# Nanobody edits against a YhcH/YjgK/YiaL family protein

The target is a YhcH/YjgK/YiaL family protein from Mammaliicoccus.

Target sequence: MIIDELKNIDLYKSVIPKEIYDDIKTNLNGTTNNEIIKNFIHYKTESEKPFEQHQKYIDLHIMIEGKEFIGMVGENSYIIEKAYEEQDDFSLGKPKNKDYLITPFNENQFVIFFQGEAHKVGWTNNDESNEVEKIVYKFE

Starting nanobody, numbered sequentially along the chain: QVQLQESGGGLVQAGGSLRLSCAASGSVSSLNFLTWYRQAPGKQREWVATMLDDSQLSYASSVEGRFTLSRDNAKNTVYLQMNSLKPEDTAVYYCNLFYDLERYWGQGTQVTVSS

This is the structural model for those sequences.
């Protein structure tokens, strides 16, 4: 997992596909090359969220508005409860114990979740519920 | 330097329609990632709809099926067509553009829906 301020995105050019990096820098100019998977996402944060895991795609999230907490756990400390669904590229599960990574994810930050990294997002972690707006890129 | 100007607000009876416009000017080459918000007196600003691009339009559940985004690139303008208006749609409507890693706001246009 990588998390940093969006203003520092230039430090990560070697990790981010050029087309996605260019789209971030060129005002989210969209699908002109037809190679970019990106989605606008809006939701309200919740007190309970499941952990999910991806096998195909790396996810890059940009927080546009709001705040949430992220939980992250490595594959060796993760128990699958709902089997992988290839159509939607996810499985659901739980960490083996309560000692997993927790970090706030704030406005003007980005986070990258690599394949196999089990994570939860949209989580209040005992804060008040709030509205979140994100852009999510997916790449292999 | 991006400038946004909303227009098309007004007073309308419940069940009526309005079309809001958000005209962009200045150093702007794209209207991708344009969002409409609304704010009623004493309430927090509420997300209404986002045009990420021509193929990715998103709507709040409270307006889906009633509100429609469109744009005219020749006029550098995004439209919000609001149909079947309800009193709870009464608010100041703001457009916002995420451009060059910054957010730009218009000054808002008042929409009032009488019962």
């Amino acid at each position: 997992m990588i998390i940093d301020e969006l203003k520092n995105i230039d430090l990560y050019k070697s990790v981010i596909p050029k087309e996605i990096y260019d789209d971030i820098k060129t005002n989210l100019n969209g699908t002109t090359n037809n190679e970019i998977i990106k989605n606008f996402i809006h939701y309200k944060t919740e007190s309970e969220k499941p952990f999910e895991q991806h096998q195909k795609y790396i996810d890059l999230h940009i927080m546009i508005e709001g705040k949430e907490f992220i939980g992250m756990v490595g594959e060796n400390s993760y128990i699958i409860e709902k089997a992988y669904e290839e159509q939607d590229d996810f499985s659901l599960g739980k960490p083996k114990n309560k000692d997993y990574l927790i970090t706030p994810f704030n406005e003007n930050q980005f986070v990258i979740f690599f394949q196999g990294e089990a994570h939860k997002v949209g989580w209040t972690n005992n804060d008040e519920s709030n509205e979140v707006e994100k852009i999510v890129y997916k790449f292999e | 330097q991006v400038q946004l100007q909303e227009s098309g607000g007004g007073l309308v009876q419940a069940g009526g329609s309005l079309r809001l416009s958000c005209a962009a000017s200045g150093s702007v080459s794209s209207l991708n990632f344009l969002t409409w918000y609304r704010q009623a007196p004493g309430k927090q600003r509420e997300w209404v709809a986002t045009m990420l691009d021509d193929s990715q339009l998103s709507y709040a559940s409270s307006v889906e099926g009633r509100f429609t985004l469109s744009r005219d690139n020749a006029k550098n303008t995004v439209y919000l067509q609001m149909n079947s208006l309800k009193p709870e749609d009464t608010a100041v409507y703001y457009c916002n553009l995420f451009y060059d890693l910054e957010r730009y706001w218009g000054q808002g246009t008042q929409v009032t829906v009488s019962s």

All structures and outcomes here come from a structural model and have not been verified by experiment.

## Trial 1

What happens on changing binder Asn32 to Ser in CDR1 and Ser58 to Pro in CDR2? The original residues rest against target Asn29 and Phe40, respectively.

Predicted binding is weaker, so the starting design remains the running best. Ser32 hydrogen-bonds to Asn29 and Pro58 still meets Phe40, but the binder shifts and its Leu52 leaves target Lys38. Proline may strain the backbone, though either edit could be responsible.

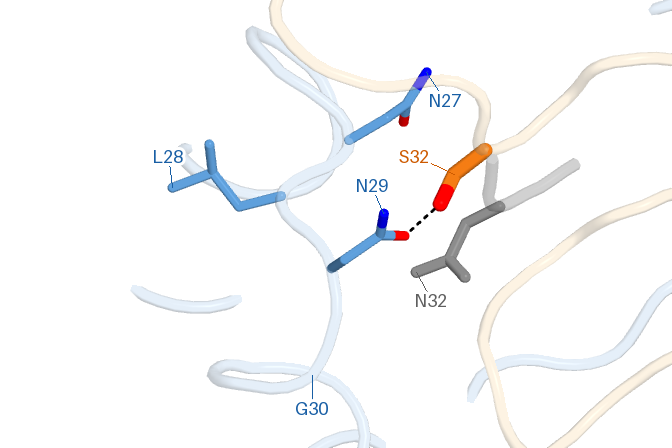
Asn32 to Ser near target Asn27, Leu28 and Asn29, with the old side chain gray, the new one orange and target residues blue. Dashes in these pictures mark polar contacts in a single prediction; only those that persist from model to model count as bonds in the text.

## Trial 2

How does the binder respond to Phe98 to Trp and Arg103 to Lys, both in CDR3? Phe98 lies against target Ile64, and Arg103 forms a salt bridge with target Glu65.

Predicted binding is stronger, and both edits enter the running best. Trp98 keeps Ile64 and also reaches target Leu6, Asn27 and Leu28, with its backbone hydrogen-bonding to Asn27. Lys103 pairs with target Glu65 and Glu107, touches Ile64 and hydrogen-bonds to its backbone. Broader hydrophobic coverage and better charge pairing may both contribute.

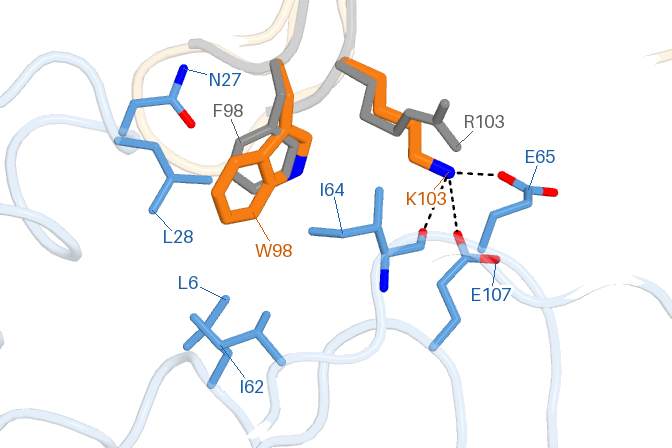
Phe98 to Trp and Arg103 to Lys among target Leu6, Leu28, Ile64, Glu65 and Glu107.

## Trial 3

What follows from binder Leu52 to Ile and Leu101 to Gln? Leu52 in CDR2 contacts target Lys38, Asn39, Phe40 and Ile135, while Leu101 in CDR3 touches target Leu6.

The pair makes predicted binding much weaker and is dropped. Ile52 retains only Phe40. Gln101 stays beside Leu6 and adds a backbone hydrogen bond to target Asn108, but binder Tyr37 and Trp47 lose their packing against target Glu133. The added polar contact apparently cannot offset the thinner packing.

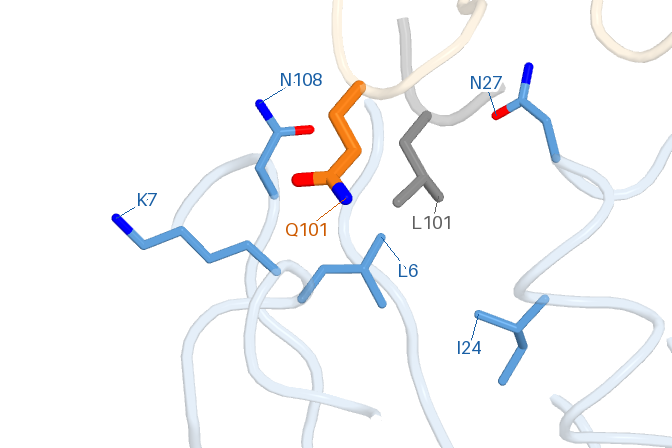
Leu101 to Gln near target Leu6, Lys7 and Asn108.

## Trial 4

What does binder Trp98 to Gln do alone? The tryptophan spans target Leu6, Asn27, Leu28 and Ile64.

Predicted binding becomes much weaker, so Trp98 stays. Gln98 touches Ile64 and hydrogen-bonds to target Asn29 and Glu65, but gives up both leucines. The binder moves, breaking the framework links from Tyr37 to target Glu133 and from Arg45 to Glu65. The large ring probably anchors the pose by covering nonpolar surface.

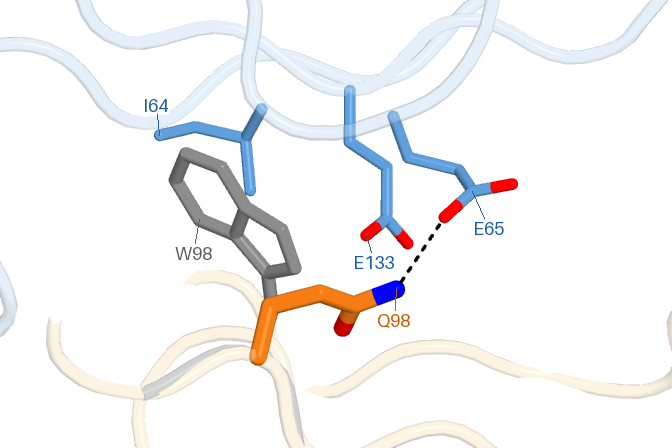
Trp98 to Gln near target Ile64, Glu65 and Glu133, with the old binder laid onto the new pose.

## Trial 5

How do Trp98 to Asp and Tyr99 to Val affect the binder? Trp98 covers the target patch around Leu28, and Tyr99 lies against target Asn27, hydrogen-bonding to it through the backbone.

Predicted binding is far weaker, and neither edit is kept. The model cannot place the binder reliably. Burying a carboxylate among hydrophobic side chains is a plausible cost, although losing the tyrosine could also matter.

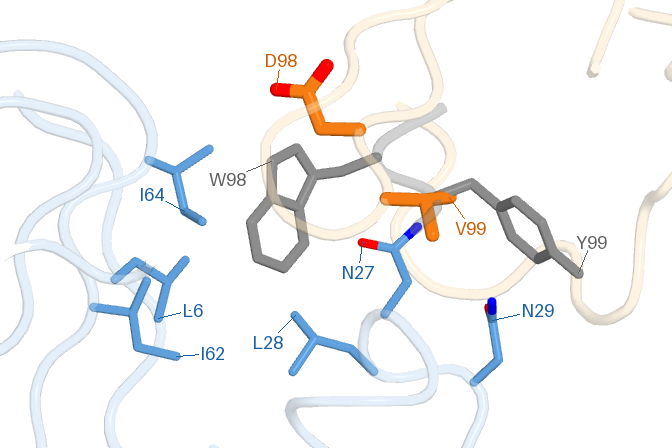
Trp98 to Asp and Tyr99 to Val near target Leu6, Asn27, Leu28 and Ile64, with the variant laid onto the earlier pose.

## Trial 6

What comes of binder Thr50 to Tyr with Trp98 to His? Thr50 in CDR2 sits against target Phe40, and Trp98 against target Leu6, Asn27, Leu28 and Ile64.

The running best stays, as predicted binding is much weaker. No dependable arrangement emerges. Histidine is smaller and more polar than tryptophan, while tyrosine may crowd Phe40, and their effects cannot be separated.

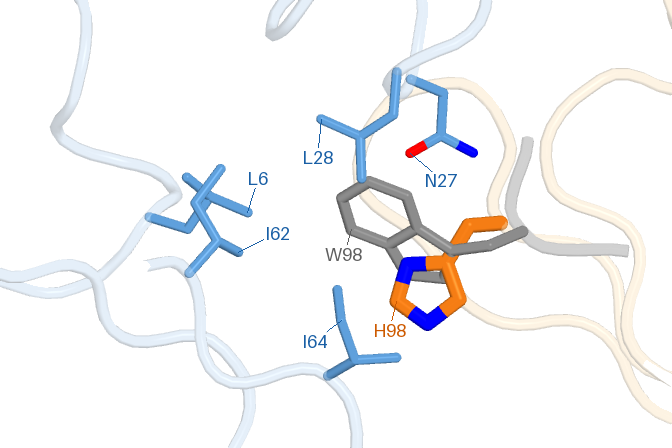
Trp98 to His near target Leu6, Leu28 and Ile64.

## Trial 7

What is the effect of Phe33 to Glu and Thr35 to Asn in the binder's CDR1? Phe33 nestles among target Leu28, Phe40, Ile64 and Ile135, whereas Thr35 only grazes target Glu133.

Both edits are discarded, with far weaker predicted binding and an uncertain binder position. Glutamate would lose favorable contact with water in this oily pocket, a likely penalty, though Asn35 may add to it.

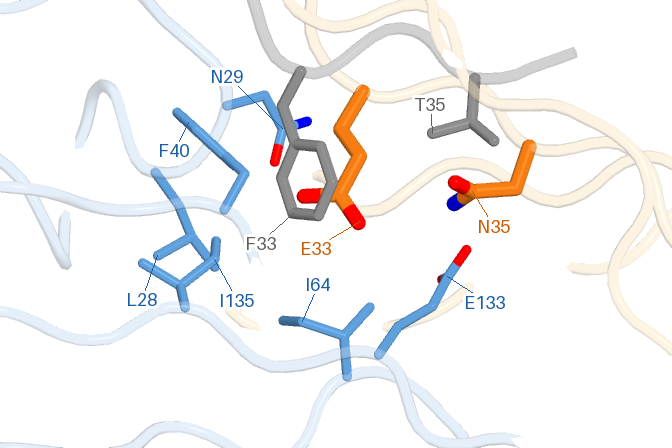
Phe33 to Glu and Thr35 to Asn near target Leu28, Phe40, Ile64, Glu133 and Ile135.

## Trial 8

How does the design fare with binder Thr50 to Ile and Leu101 to Ser? Thr50 touches target Phe40, and Leu101 touches target Leu6.

Predicted binding is much weaker, leaving the running best unchanged. Each new residue keeps its partner, but the binder shifts. Its Asp53 gains a salt bridge to target Lys38, while its Phe33 loses Phe40 and target Ile64. That disturbed hydrophobic packing may explain the decline, whichever edit causes it.

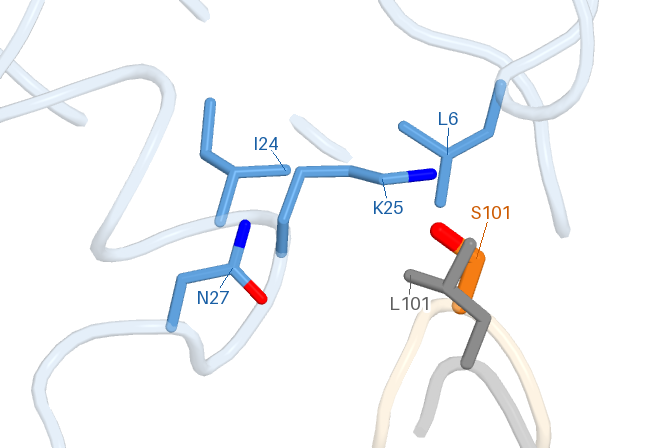
Leu101 to Ser near target Leu6, Ile24 and Asn27.

## Trial 9

What results from Trp98 to Ile and Asp100 to Thr in the binder's CDR3? Trp98 contacts target Leu6, Asn27, Leu28 and Ile64, while Asp100 brushes target Lys25 and Asn27.

Far weaker predicted binding rules this pair out. Ile98 makes backbone hydrogen bonds to Asn27 and target Asn29, and Thr100 does so to Asn27, but the tryptophan's packing is gone. Hydrophobicity without the ring's reach may be insufficient, although the edit at 100 could share the blame.

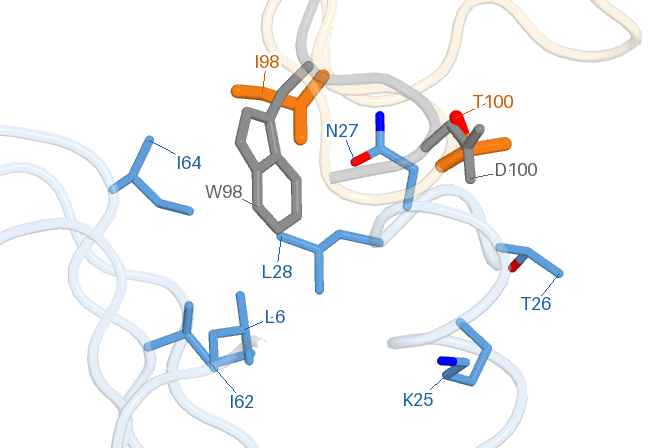
Trp98 to Ile and Asp100 to Thr near target Leu6, Lys25, Asn27, Leu28 and Ile64.

## Trial 10

What does binder Phe33 to Leu do? The phenylalanine occupies the pocket formed by target Leu28, Phe40, Ile64 and Ile135.

Predicted binding grows stronger, and Leu33 joins the running best. It touches the same pocket residues. Binder Asn32 now settles against Leu28, while binder Trp98 lets go of target Asn27. The contacts do not fully explain the gain, but a smaller hydrophobic side chain may fit more comfortably.

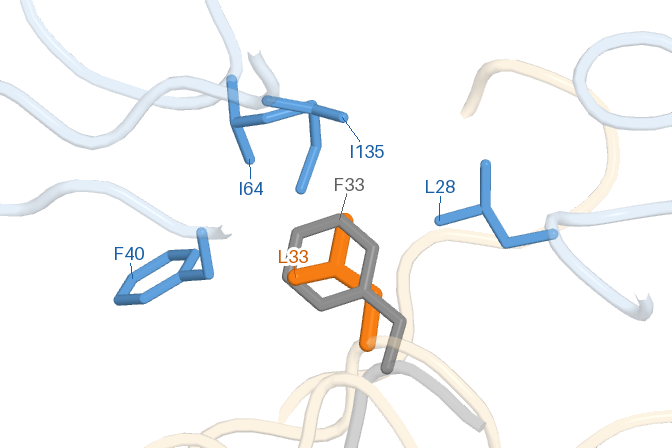
Phe33 to Leu among target Leu28, Phe40, Ile64 and Ile135.

## Trial 11

What happens with binder Asp53 to Glu? This CDR2 aspartate makes only glancing contact with target Lys38.

Predicted binding is about the same, so Asp53 is retained. The longer glutamate reaches target Thr31 and Thr32, hydrogen-bonding to the side chain and backbone of Thr32. Such bonds may gain little because they replace bonds to water.

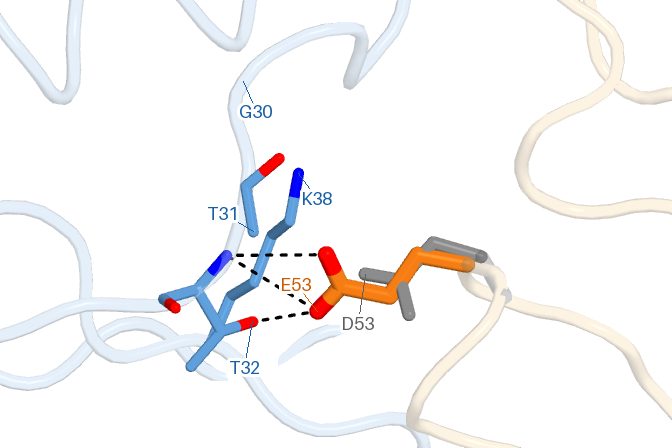
Asp53 to Glu near target Thr31, Thr32 and Lys38.

## Trial 12

How does the binder respond to Ser30 to Asn with Leu33 to Phe? Ser30 in CDR1 hydrogen-bonds to the backbone of target Asn27, and Leu33 fills the pocket of target Leu28, Phe40, Ile64 and Ile135.

This variant has weaker predicted binding and is set aside. Asn30 touches target Asn29 and bonds to its backbone, while Phe33 meets the same partners as leucine. Undoing the edit from trial 10 is the likely cause.

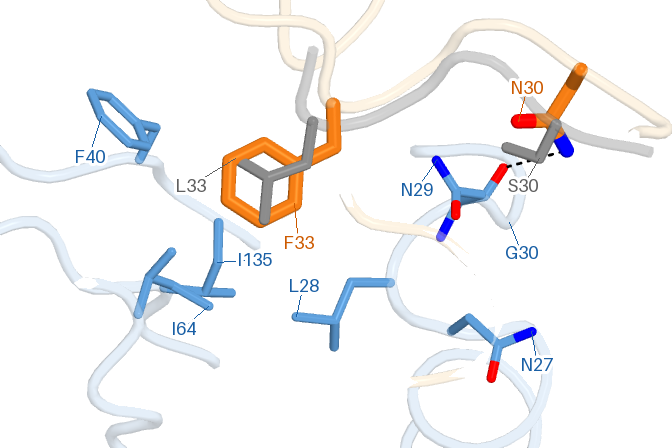
Ser30 to Asn and Leu33 to Phe near target Asn27, Leu28, Asn29, Phe40 and Ile64.

## Trial 13

What does binder Leu52 to Phe bring? In the running best, Leu52 lies against target Asn39 and Phe40.

Predicted binding is essentially unchanged, and leucine stays. Phe52 keeps both neighbors and extends to target Leu28, Lys38 and Ile135. There is evidently room for a ring, but the contacts do not explain why wider coverage brings no gain.

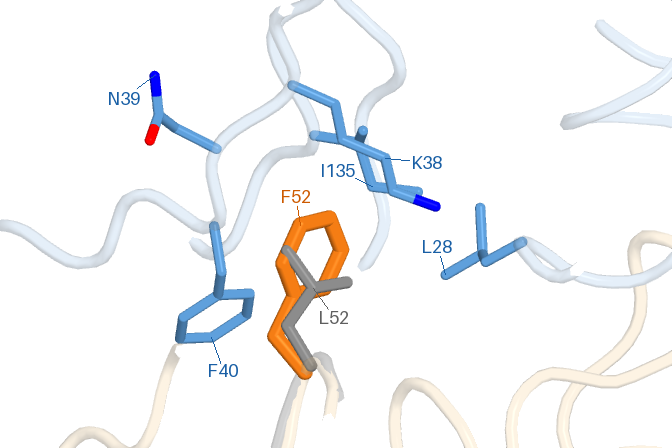
Leu52 to Phe near target Leu28, Lys38, Asn39, Phe40 and Ile135.

## Trial 14

What follows from binder Ser58 to Lys and Lys103 to Glu? Ser58 touches target Phe40, while Lys103 pairs with target Glu65 and Glu107 and bonds to the backbone of target Ile64.

Predicted binding is far weaker, and both edits are dropped. The model finds no trustworthy placement. Glu103 would probably repel the target glutamates, and a long, charged Lys58 may also sit poorly beside Phe40.

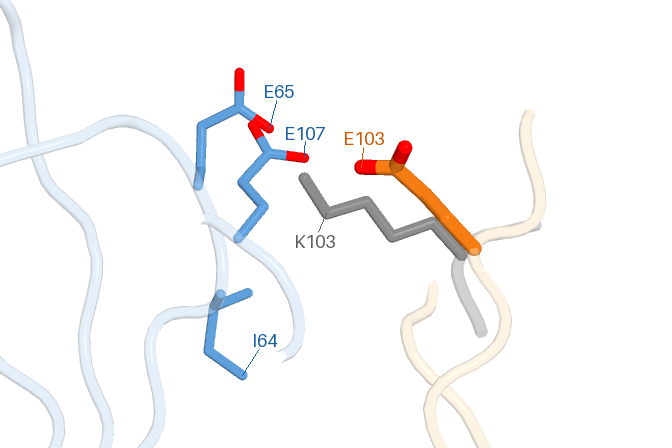
Lys103 to Glu near target Ile64, Glu65 and Glu107, with the variant laid onto the earlier pose.

## Trial 15

What is the effect of binder Lys103 to Asn alone? The lysine forms salt bridges with target Glu65 and Glu107 and a hydrogen bond to the backbone of target Ile64.

Lys103 stays, because predicted binding is much weaker with asparagine. Asn103 hydrogen-bonds to the Ile64 backbone and to Glu107, but a neutral amide cannot form salt bridges. Positive charge therefore appears central here.

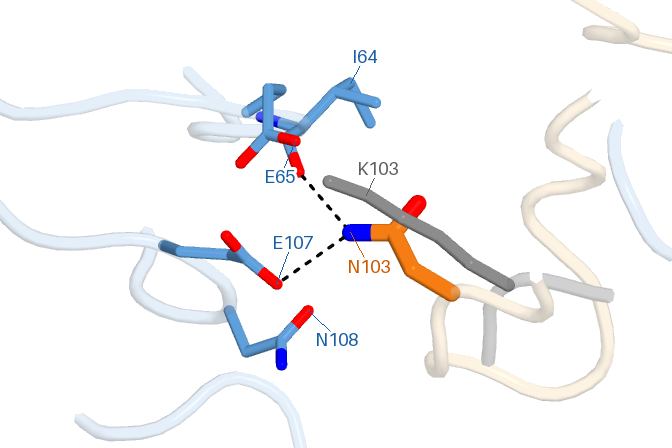
Lys103 to Asn near target Ile64, Glu65 and Glu107.

## Trial 16

How does the design fare with binder Thr35 to Tyr? The threonine is only just in contact with target Glu133.

The edit leaves predicted binding far weaker and is not kept. The binder has no reliable docked position. Despite its light contact, Thr35 may occupy a confined space that suits neither this ring nor, perhaps, the asparagine of trial 7.

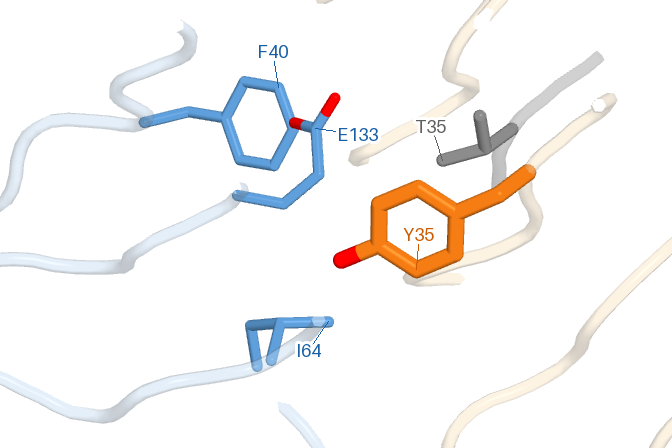
Thr35 to Tyr near target Phe40, Ile64 and Glu133.

## Trial 17

What comes of binder Leu33 to Trp? Leucine sits among target Leu28, Phe40, Ile64 and Ile135.

Predicted binding turns much weaker, so Leu33 remains. Trp33 keeps Ile64 and Ile135 and reaches target Asn27, but loses Leu28 and Phe40. Binder Asn32 and Trp98 also come away from Leu28. The pocket seems size-limited, favoring leucine over phenylalanine and struggling to hold tryptophan.

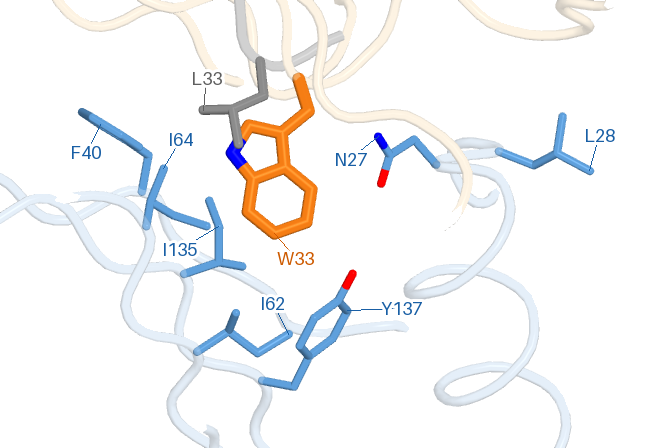
Leu33 to Trp near target Asn27, Leu28, Phe40, Ile64 and Ile135.

## Trial 18

What does binder Ser30 to Asn do by itself? The serine hydrogen-bonds to the backbone of target Asn27.

Predicted binding holds about level, and Ser30 is retained. Asn30 preserves that bond, adds another to the backbone of target Thr26 and touches target Asn29. Either small polar residue seems acceptable, which supports Phe33 as the cause of the decline in trial 12.

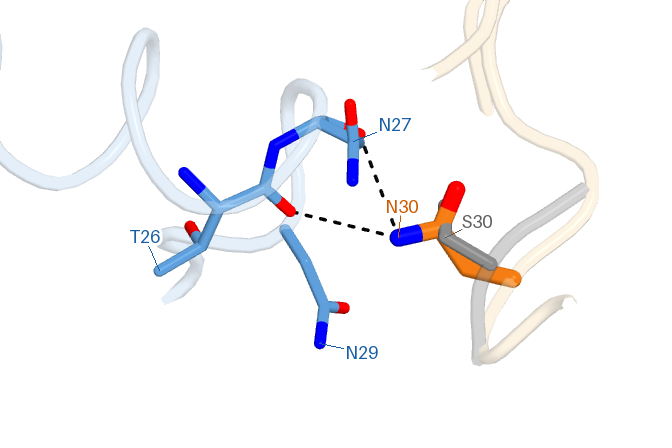
Ser30 to Asn near target Thr26, Asn27 and Asn29.

## The final design

The overall best comes from trial 10 and carries Phe33 to Leu, Phe98 to Trp and Arg103 to Lys. Its predicted binding is much stronger than the starting design's, and its interface is modelled with confidence.

Final sequence: QVQLQESGGGLVQAGGSLRLSCAASGSVSSLNLLTWYRQAPGKQREWVATMLDDSQLSYASSVEGRFTLSRDNAKNTVYLQMNSLKPEDTAVYYCNLWYDLEKYWGQGTQVTVSS

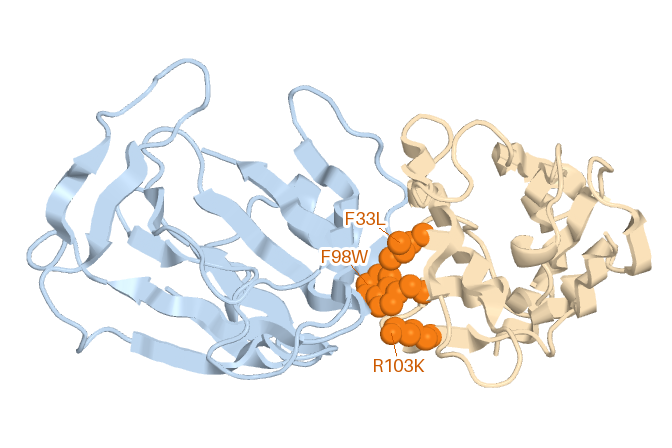
The final complex, with the target pale blue, the binder pale orange and side chains that differ from the start as orange spheres.

## What this target wants from a binder

The predictions favor a well-fitted hydrophobic core beside a charge pairing. Binder position 33 does best with leucine against target Leu28, Phe40, Ile64 and Ile135. Position 98 favors a broad tryptophan ring across target Leu6, Leu28 and Ile64. Position 103 favors a positive side chain such as lysine, facing target Glu65 and Glu107.

Around these, binder Trp47, Thr50, Leu52 and Ser58 cover target Phe40, and Leu101 meets target Leu6. Edits at 50, 58 and 101 come only in pairs, so their individual needs remain uncertain. Framework Tyr37 and Arg45, never edited, hold target Glu133 and Glu65. There is latitude for asparagine at binder position 30, glutamate at 53 and phenylalanine at 52, without predicted gain.

The predictions argue against oversized rings at binder positions 33 and 35, smaller or polar replacements at 98, buried charge in the core and loss of positive charge at 103. Extra hydrogen bonds around the edge are not expected to make up for disturbed packing or lost salt bridges.